# Shaping a minibinder for a Mop domain-containing protein

A glutamate projects from a helix of the target, a Mop domain-containing protein from Pseudomonadota, and meets arginines on an 81-residue minibinder. Nearby lie largely hydrophobic strands and a loop bearing a lysine. All structures and outcomes here are computed, so each verdict reflects a prediction and not a laboratory measurement.

Target sequence: MKTSARNQFSGKIKSIKHGPVTSEITLVLENGAELVATVTEESCRELGLAEGGIATALIKAGNIIVATDLHPMKLSARNQLNGQITHVERGAVNSIVSVDISGGLILTAGITMQSTETLDLHPGQSVTAIFKAGSVILGVVA

Starting binder: SDLRYYAFMDEDGTVFMFVLPADNEDFGLDDIADMLGLDPSDGVQLSRREFRRLKRAFAEAPEDDFDDARALFRRFARAAQ

Backbone model:
Amino acid sequence: MKTSARNQFSGKIKSIKHGPVTSEITLVLENGAELVATVTEESCRELGLAEGGIATALIKAGNIIVATDLHPMKLSARNQLNGQITHVERGAVNSIVSVDISGGLILTAGITMQSTETLDLHPGQSVTAIFKAGSVILGVVA
Amino acid sequence: SDLRYYAFMDEDGTVFMFVLPADNEDFGLDDIADMLGLDPSDGVQLSRREFRRLKRAFAEAPEDDFDDARALFRRFARAAQ
């Protein structure tokens, strides 16, 4: 079964909060949404990440939680993106859930078929996509 | 801490570069290739020296002339096999 299970986004670095071990990087995507990534300080330096620069963000579909009955939740996960389900591709064990997080920018979550049924996920439904800053991998175009 | 360095070239000749902690077991060459929509053979794990040299080659290339930097990528990819 092949739907896009790839979460690859390009974003402009809005800010970098340098820590002694890790740096917290905020990206602004083309739709205006913000992503937060946590990278090691060494990785940040080696990649040459800087405010105003462009970074490529990768997030595994399996690291994204889909929640259905949310209102401004105060969760520890730094990334909470509201959106609307556009497609649910049901497999035998896992489902691929596509979420439009505004302006046609699609975020893909890989969840179990059981969770899909329990949450009654369907196209048109409002959901929140949730993932940790540490689950975001950053790269650059050379 | 030790780092792992990766580079990938897509069908258009665009090179993506990634740096991860060496103890990151969640993302390797195969995982990053998949997320980019590429085959693992389109990428290479580089030494720090190779990574820096490649990054410099792209940064110093004339605007429309990345041929030498791309050739350097291919040389490193072959050497890693």

At the start, the binder's second strand pairs with the target backbone at Val140 and Ala142. Binder Phe18, Phe27 and Met35 cover the patch around target Leu58, Lys60 and Ile137, while binder Arg48 and Arg52 form salt bridges with the glutamate, Glu46. Each round modifies the baseline, the best design so far, and is judged against it. All substitutions are in the binder.

## Round 1: Met17 to Phe, Asp31 to Glu, Asp34 to Ser

Changing Met17 to Phe, Asp31 to Glu and Asp34 to Ser is predicted to strengthen binding. On the second strand, Phe17 keeps the backbone hydrogen bond to target Val140 and the contact with Ala142. In the first helix, Glu31 rests against target Lys60 without the former salt bridge, and position 34 still only grazes target Arg6. These contacts offer no clear explanation, but all three substitutions enter the baseline.

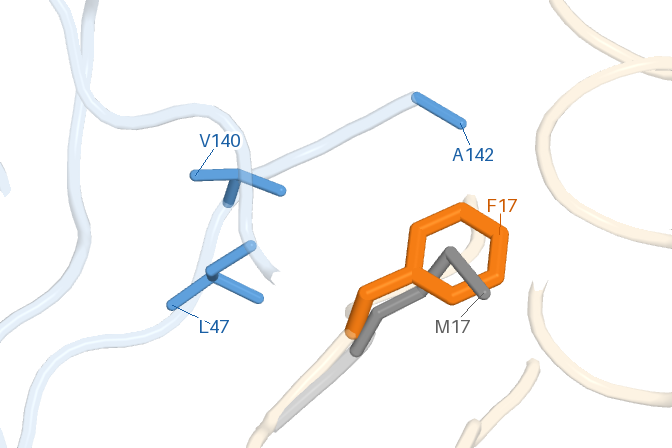
Met17 to Phe beside target Leu47, Val140 and Ala142, with the old side chain gray, the new one orange and target residues blue. Only one of the repeated predictions is pictured each time, with dashes for its possible hydrogen bonds; the text follows the consensus of the predictions, so the two can differ.

## Round 2: Phe17 to Asp, Phe18 to Trp

Together, Phe17 to Asp and Phe18 to Trp are predicted to weaken binding. Asp17 preserves the strand pairing, and Trp18 adds target Thr56 to its contacts with Leu58, Ile137, Leu138 and Gly139. A carboxylate in nonpolar surroundings may be costly, or the indole may fit less well. Neither is kept.

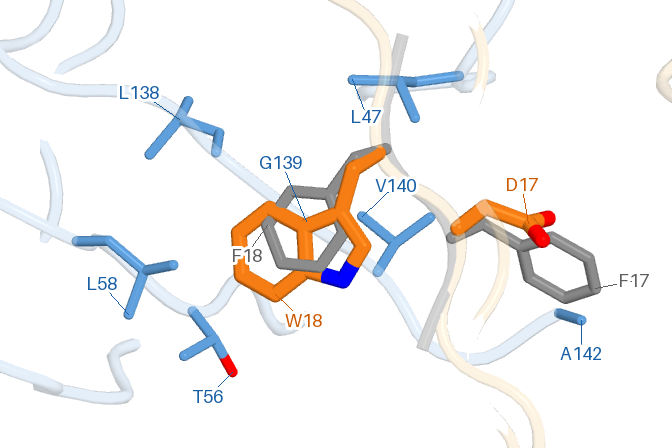
Phe18 to Trp and Phe17 to Asp near target Thr56, Leu58, Val140 and Ala142.

## Round 3: Met35 to His, Glu63 to Ala

The pairing of Met35 to His with Glu63 to Ala is predicted to boost binding. Like methionine, His35 lies against target Arg6, Asn7 and Leu58, but it also reaches Lys60 and hydrogen bonds to the Ile59 backbone. Loop position 63 stays clear of the target, so the compact, polar ring is the likelier contributor, although it is not tested alone. Both carry forward.

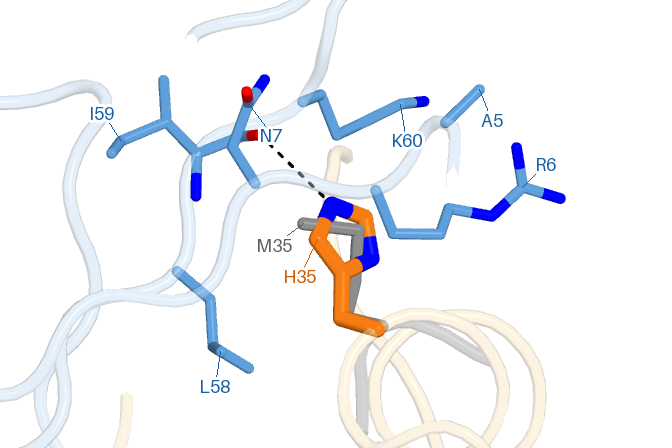
Met35 to His among target Arg6, Asn7, Leu58, Ile59 and Lys60.

## Round 4: Val15 to Asn

On its own, Val15 to Asn is predicted to diminish binding. The backbone hydrogen bond to target Ala142 persists, so the contacts do not explain the loss. Branched valine generally suits a strand better than asparagine and may steady this pairing edge. Val15 stays.

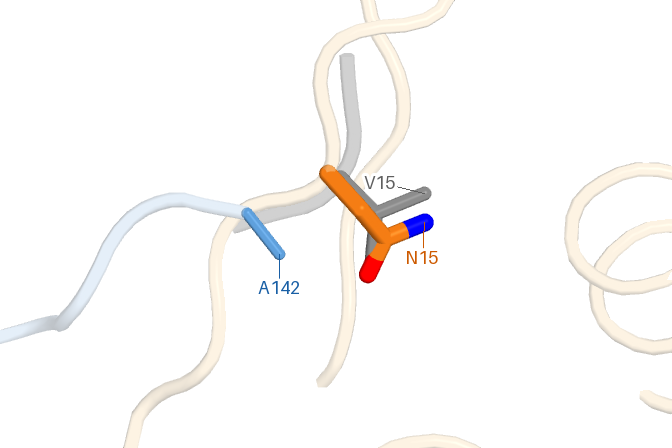
Val15 to Asn next to target Ala142.

## Round 5: Phe27 to Lys, Phe51 to Ile

Combining Phe27 to Lys with Phe51 to Ile is predicted to weaken binding severely. In the baseline, Phe27 reaches from a loop onto target Leu58, Ile59, Lys60 and Ile137, while Phe51, in the second helix, merely brushes target Glu46 and Leu47. The variant cannot be placed reliably, leaving its contacts unknown. Trading an aromatic ring for a positive charge beside Lys60 is a plausible cause, and the baseline stands.

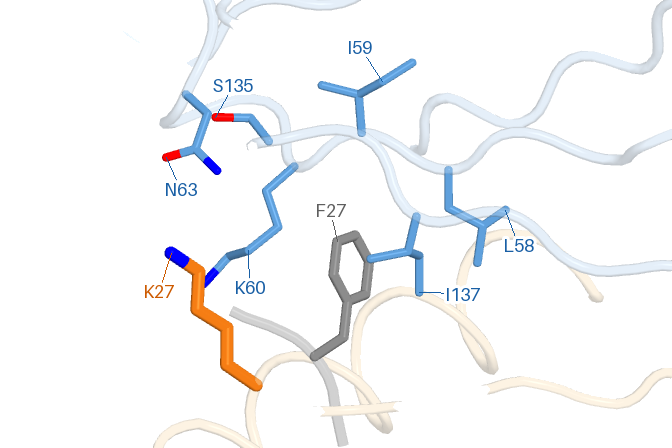
Phe27 to Lys, overlaid on the earlier design's pose, near target Leu58, Ile59, Lys60 and Ile137.

## Round 6: Val15 to Met, Val19 to Leu, Ser34 to Asp

As a group, Val15 to Met, Val19 to Leu and Ser34 to Asp are predicted to diminish binding. Met15 retains the backbone bond to target Ala142, and Leu19 still meets target Ser43, Glu46 and Leu47. Asp34 forms a salt bridge with target Arg6 where serine offers a hydrogen bond, but binder Tyr5 loses target Glu46. Removing strand-favoring valines may outweigh the new charge pair. The set is dropped.

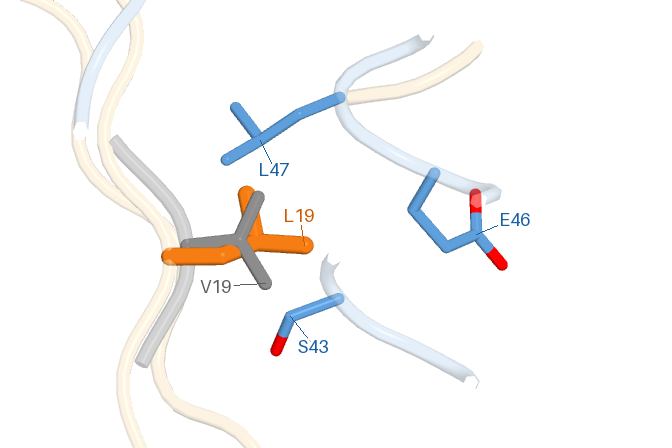
Val19 to Leu against target Ser43, Glu46 and Leu47.

## Round 7: Arg52 to Met

Changing Arg52 to Met is predicted to leave binding about the same. This second-helix position exchanges its salt bridge with target Glu46 for simple packing, while binder Leu3 gains contact with that glutamate and binder Tyr5 hydrogen bonds to it. These gains may compensate for the bridge. The baseline retains arginine.

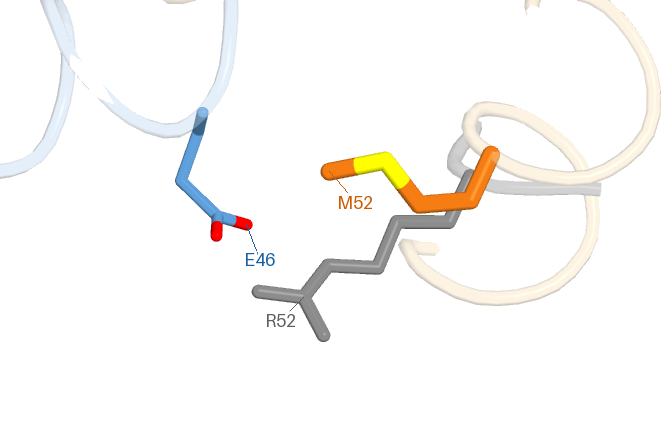
Arg52 to Met beside target Glu46.

## Round 8: His35 to Tyr

The single substitution His35 to Tyr is predicted to diminish binding sharply. Tyrosine still touches target Arg6, Asn7, Leu58 and Lys60, but the hydrogen bond to the Ile59 backbone disappears, as does the packing of binder Phe17 against target Val140. The longer ring may be too bulky here and nudge the binder out of position. His35 remains.

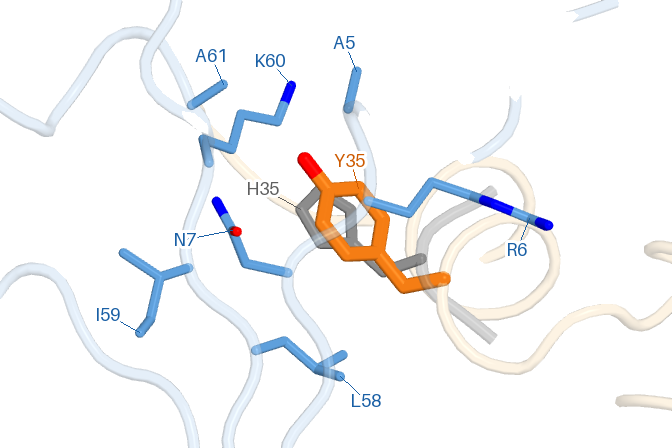
His35 to Tyr among target Arg6, Asn7, Leu58, Ile59 and Lys60.

## Round 9: Glu31 to Asp, His35 to Ala, Ala80 to Arg

With Glu31 to Asp, His35 to Ala and Ala80 to Arg, predicted binding is essentially unchanged. Asp31 restores the salt bridge to target Lys60. Ala35 gives up the bond to target Ile59 but still touches Leu58 and makes a backbone hydrogen bond with Asn7. Position 80 lies outside the interface. Histidine is thus dispensable in this combination, which supports bulk as the trouble with tyrosine. The baseline holds.

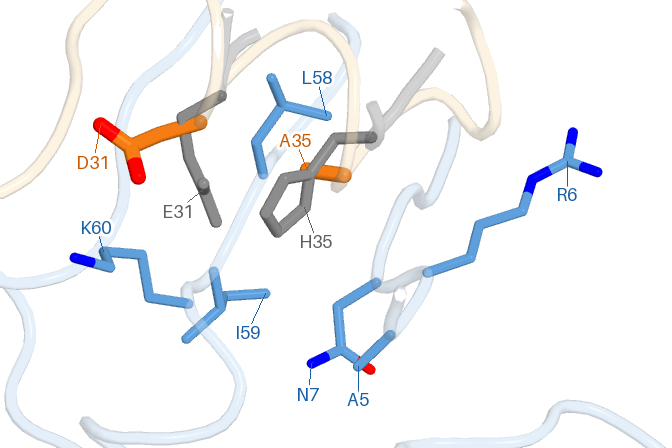
His35 to Ala and Glu31 to Asp near target Asn7, Leu58, Ile59 and Lys60.

## Round 10: Phe18 to Leu, Asp26 to His, Leu36 to Ser

Introducing Phe18 to Leu, Asp26 to His and Leu36 to Ser is predicted to weaken binding greatly. Leu18 only skims the target strands that phenylalanine covers, and His26 loses aspartate's contact with target Lys60 and hydrogen bond to Asn63. Ser36 settles against target Leu58, but binder Phe27 withdraws from Leu58, Ile59 and Lys60. The aromatic cluster appears to loosen, though no one substitution can be blamed, and none is kept.

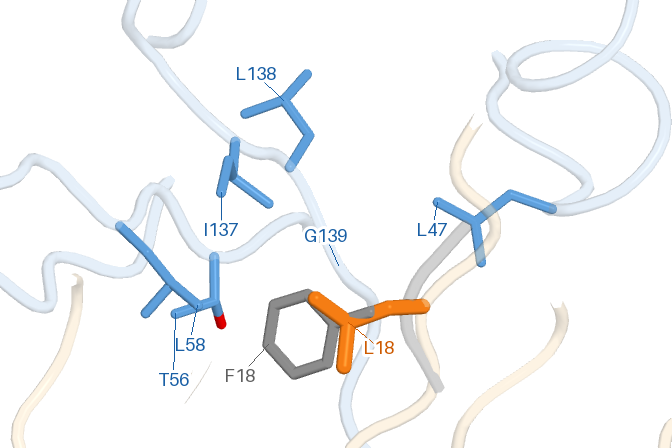
Phe18 to Leu over target Leu58, Ile137, Leu138 and Gly139.

## Round 11: Ser1 to Gln, Leu3 to Met, Leu20 to Lys

Ser1 to Gln, Leu3 to Met and Leu20 to Lys are jointly predicted to diminish binding steeply. At the N-terminus, Gln1 loses serine's hydrogen bond to target Glu42, while Met3, on the first strand, keeps target Glu42 and adds Thr40. Lys20, on the second strand, has only glancing contact, much like leucine. Such modest shifts hardly account for so large a loss. The variant is set aside.

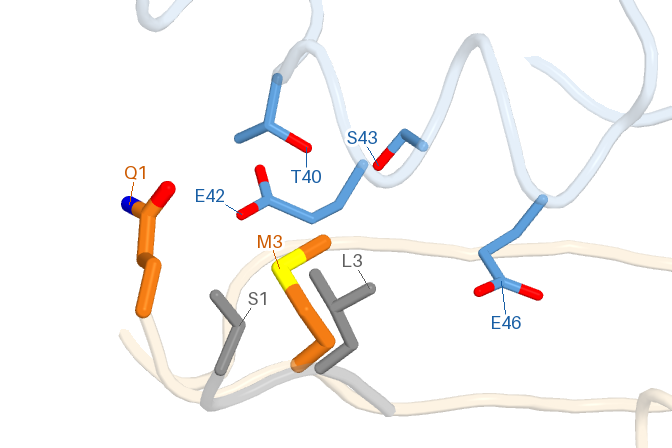
Leu3 to Met and Ser1 to Gln near target Thr40, Glu42, Ser43 and Glu46.

## Round 12: Leu20 to Gln

By itself, Leu20 to Gln is predicted to weaken binding severely. Leucine scarcely reaches target Ser43, whereas glutamine lies against Ile137, yet binder Asp26 loses its hold on target Lys60 and Asn63. Leucine may support the neighboring binder loop through hydrophobic packing, a role that would also fit the result with lysine. Leu20 is retained.

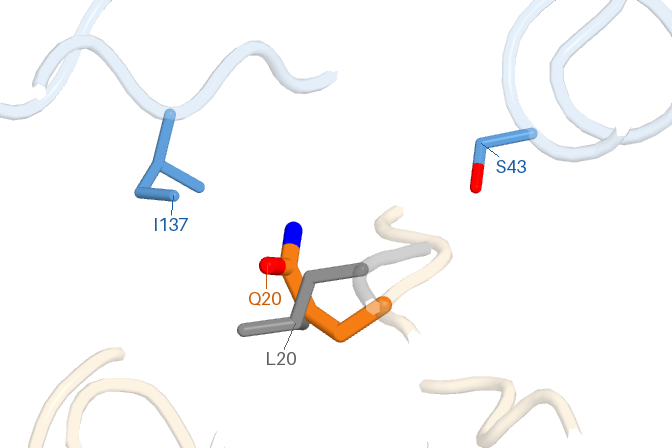
Leu20 to Gln with target Ser43 and Ile137.

## Round 13: Phe16 to Trp

Changing Phe16 to Trp is predicted to boost binding. Either ring rests on target Val141, and neighboring binder Val15 now also packs against target Ala142, although binder Ser1 loses its bond to target Glu42. The broader indole may cover the valine better and settle the paired strands. Trp16 joins the baseline.

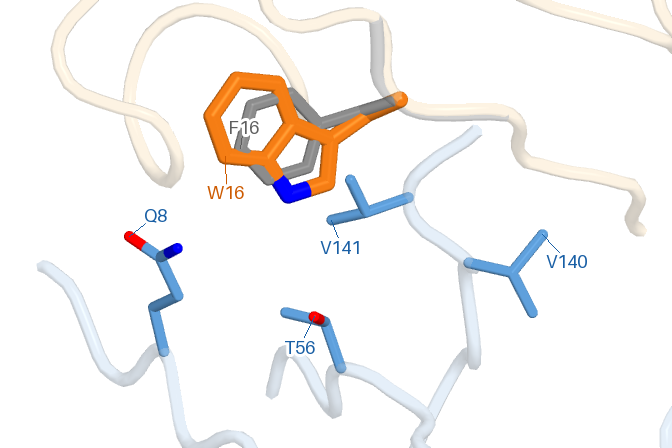
Phe16 to Trp near target Gln8, Thr56, Val140 and Val141.

## Round 14: Glu25 to Pro, Ser41 to Glu, Ala69 to Pro

The combination of Glu25 to Pro, Ser41 to Glu and Ala69 to Pro is predicted to weaken binding. None of these positions engages the target consistently, before or after, yet binder Val15, Phe17 and His35 each lose some packing. The effect is presumably indirect: proline could constrain the loop at position 25 or disturb the third helix at 69. All three are discarded.

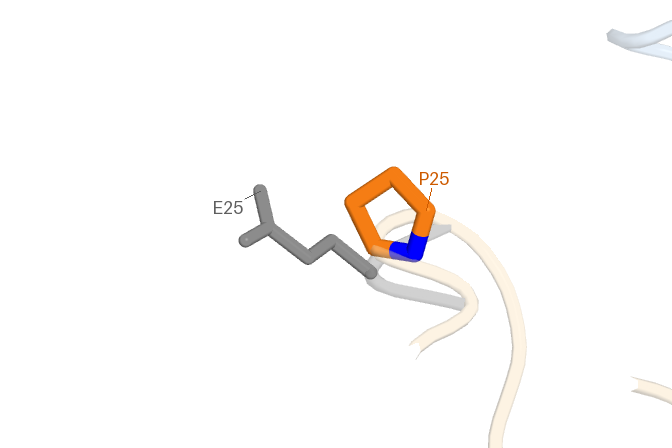
Glu25 to Pro, with no target residue near enough to show.

## Round 15: Phe17 to Met, Asp67 to Ser

Phe17 to Met with Asp67 to Ser is predicted to make little difference to binding. Met17 keeps the backbone bond to target Val140 and the contact with Ala142, while giving up the ring's packing against Val140. Position 67, in the third helix, makes no lasting contact. The ring at 17 seems optional, and the baseline is unchanged.

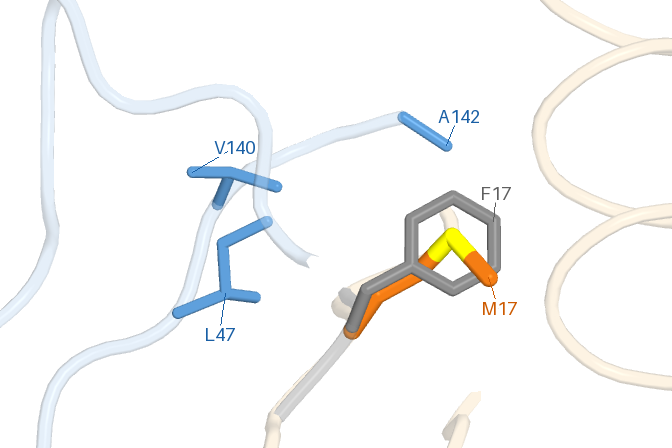
Phe17 to Met beside target Leu47, Val140 and Ala142.

## Round 16: Phe17 to Met, Leu38 to Ile, Ala77 to Ile

After Phe17 to Met, Leu38 to Ile and Ala77 to Ile, predicted binding stays roughly level. Met17 again bonds to the backbone of target Val140 and touches Ala142, while loop position 38 and helical position 77 remain off the interface. Either hydrophobic residue appears adequate at 17. Nothing is carried forward.

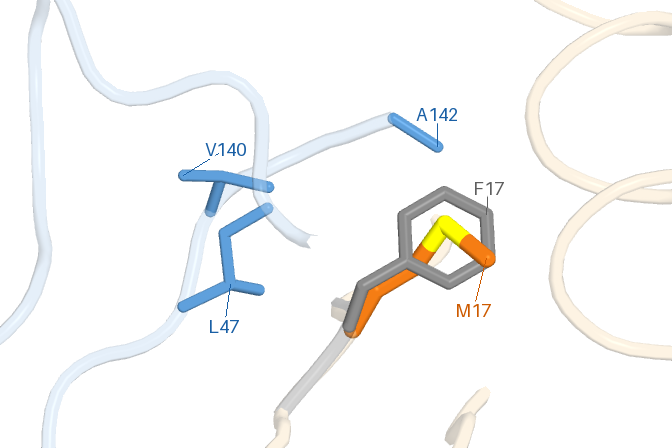
Phe17 to Met, shown with target Leu47, Val140 and Ala142.

## Round 17: Asn24 to Gln, Ser34 to Asp

Pairing Asn24 to Gln with Ser34 to Asp is predicted to diminish binding. Both positions gain on previously faint contacts: Gln24 reaches from its loop onto target Ile137, and Asp34 forms a salt bridge with target Arg6. However, binder Ile32 loses Ile137, so polar contacts may come at the expense of better hydrophobic packing. The baseline stands.

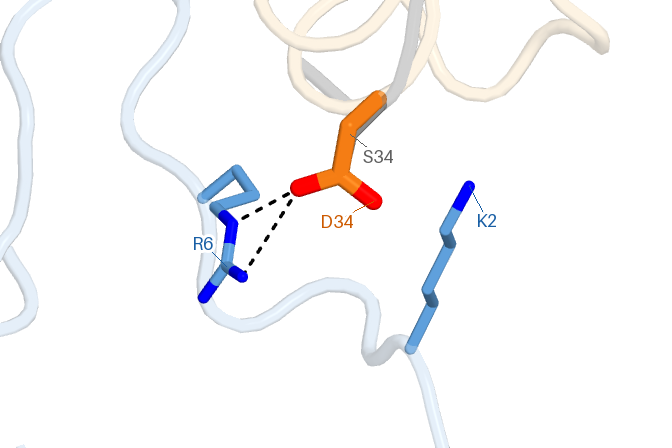
Ser34 to Asp near target Lys2 and Arg6.

## The resulting design and what the target wants

The best design is the baseline from round 13, which is predicted to bind far more strongly than the start. It carries Phe16 to Trp, Met17 to Phe, Asp31 to Glu, Asp34 to Ser, Met35 to His and Glu63 to Ala.

Final binder: SDLRYYAFMDEDGTVWFFVLPADNEDFGLDEIASHLGLDPSDGVQLSRREFRRLKRAFAEAPADDFDDARALFRRFARAAQ

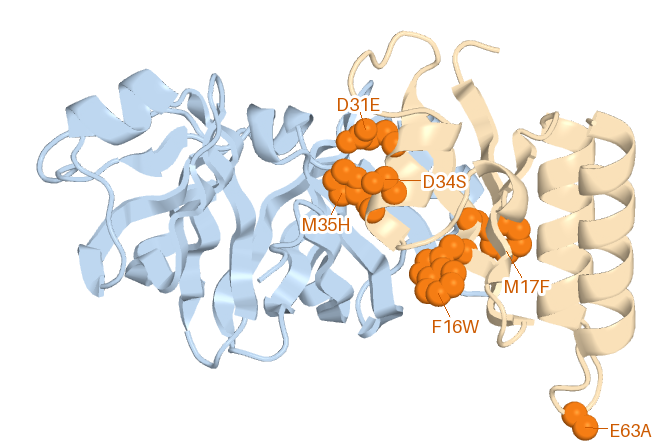
The final complex, with the target pale blue, the binder pale orange and side chains that differ from the start as orange spheres.

The predictions favor a hydrophobic binder strand paired with target Val140 and Ala142. They prefer valine at 15, tryptophan at 16 over target Val141, phenylalanine or methionine at 17, and leucine at 20 despite its scant direct contact. Binder Phe18 and Phe27 appear to anchor the patch around target Leu58 and Ile137, with binder Val19 facing the target helix and binder Asp26 bonding to target Asn63, although these four are only changed in combinations.

At the margins, the predictions favor histidine at binder position 35 and tolerate alanine there alongside Asp31. Binder Arg48 and Arg52 pair with target Glu46, though methionine serves about as well at 52. The predictions argue against tyrosine at 35, asparagine at 15 and polar residues at 20, and less directly against charges at 17 or 27 and prolines at 25 or 69. Neither variant that adds a salt bridge to target Arg6 improves predicted binding, so preserving the strand and its hydrophobic cluster looks more valuable than collecting peripheral charge pairs.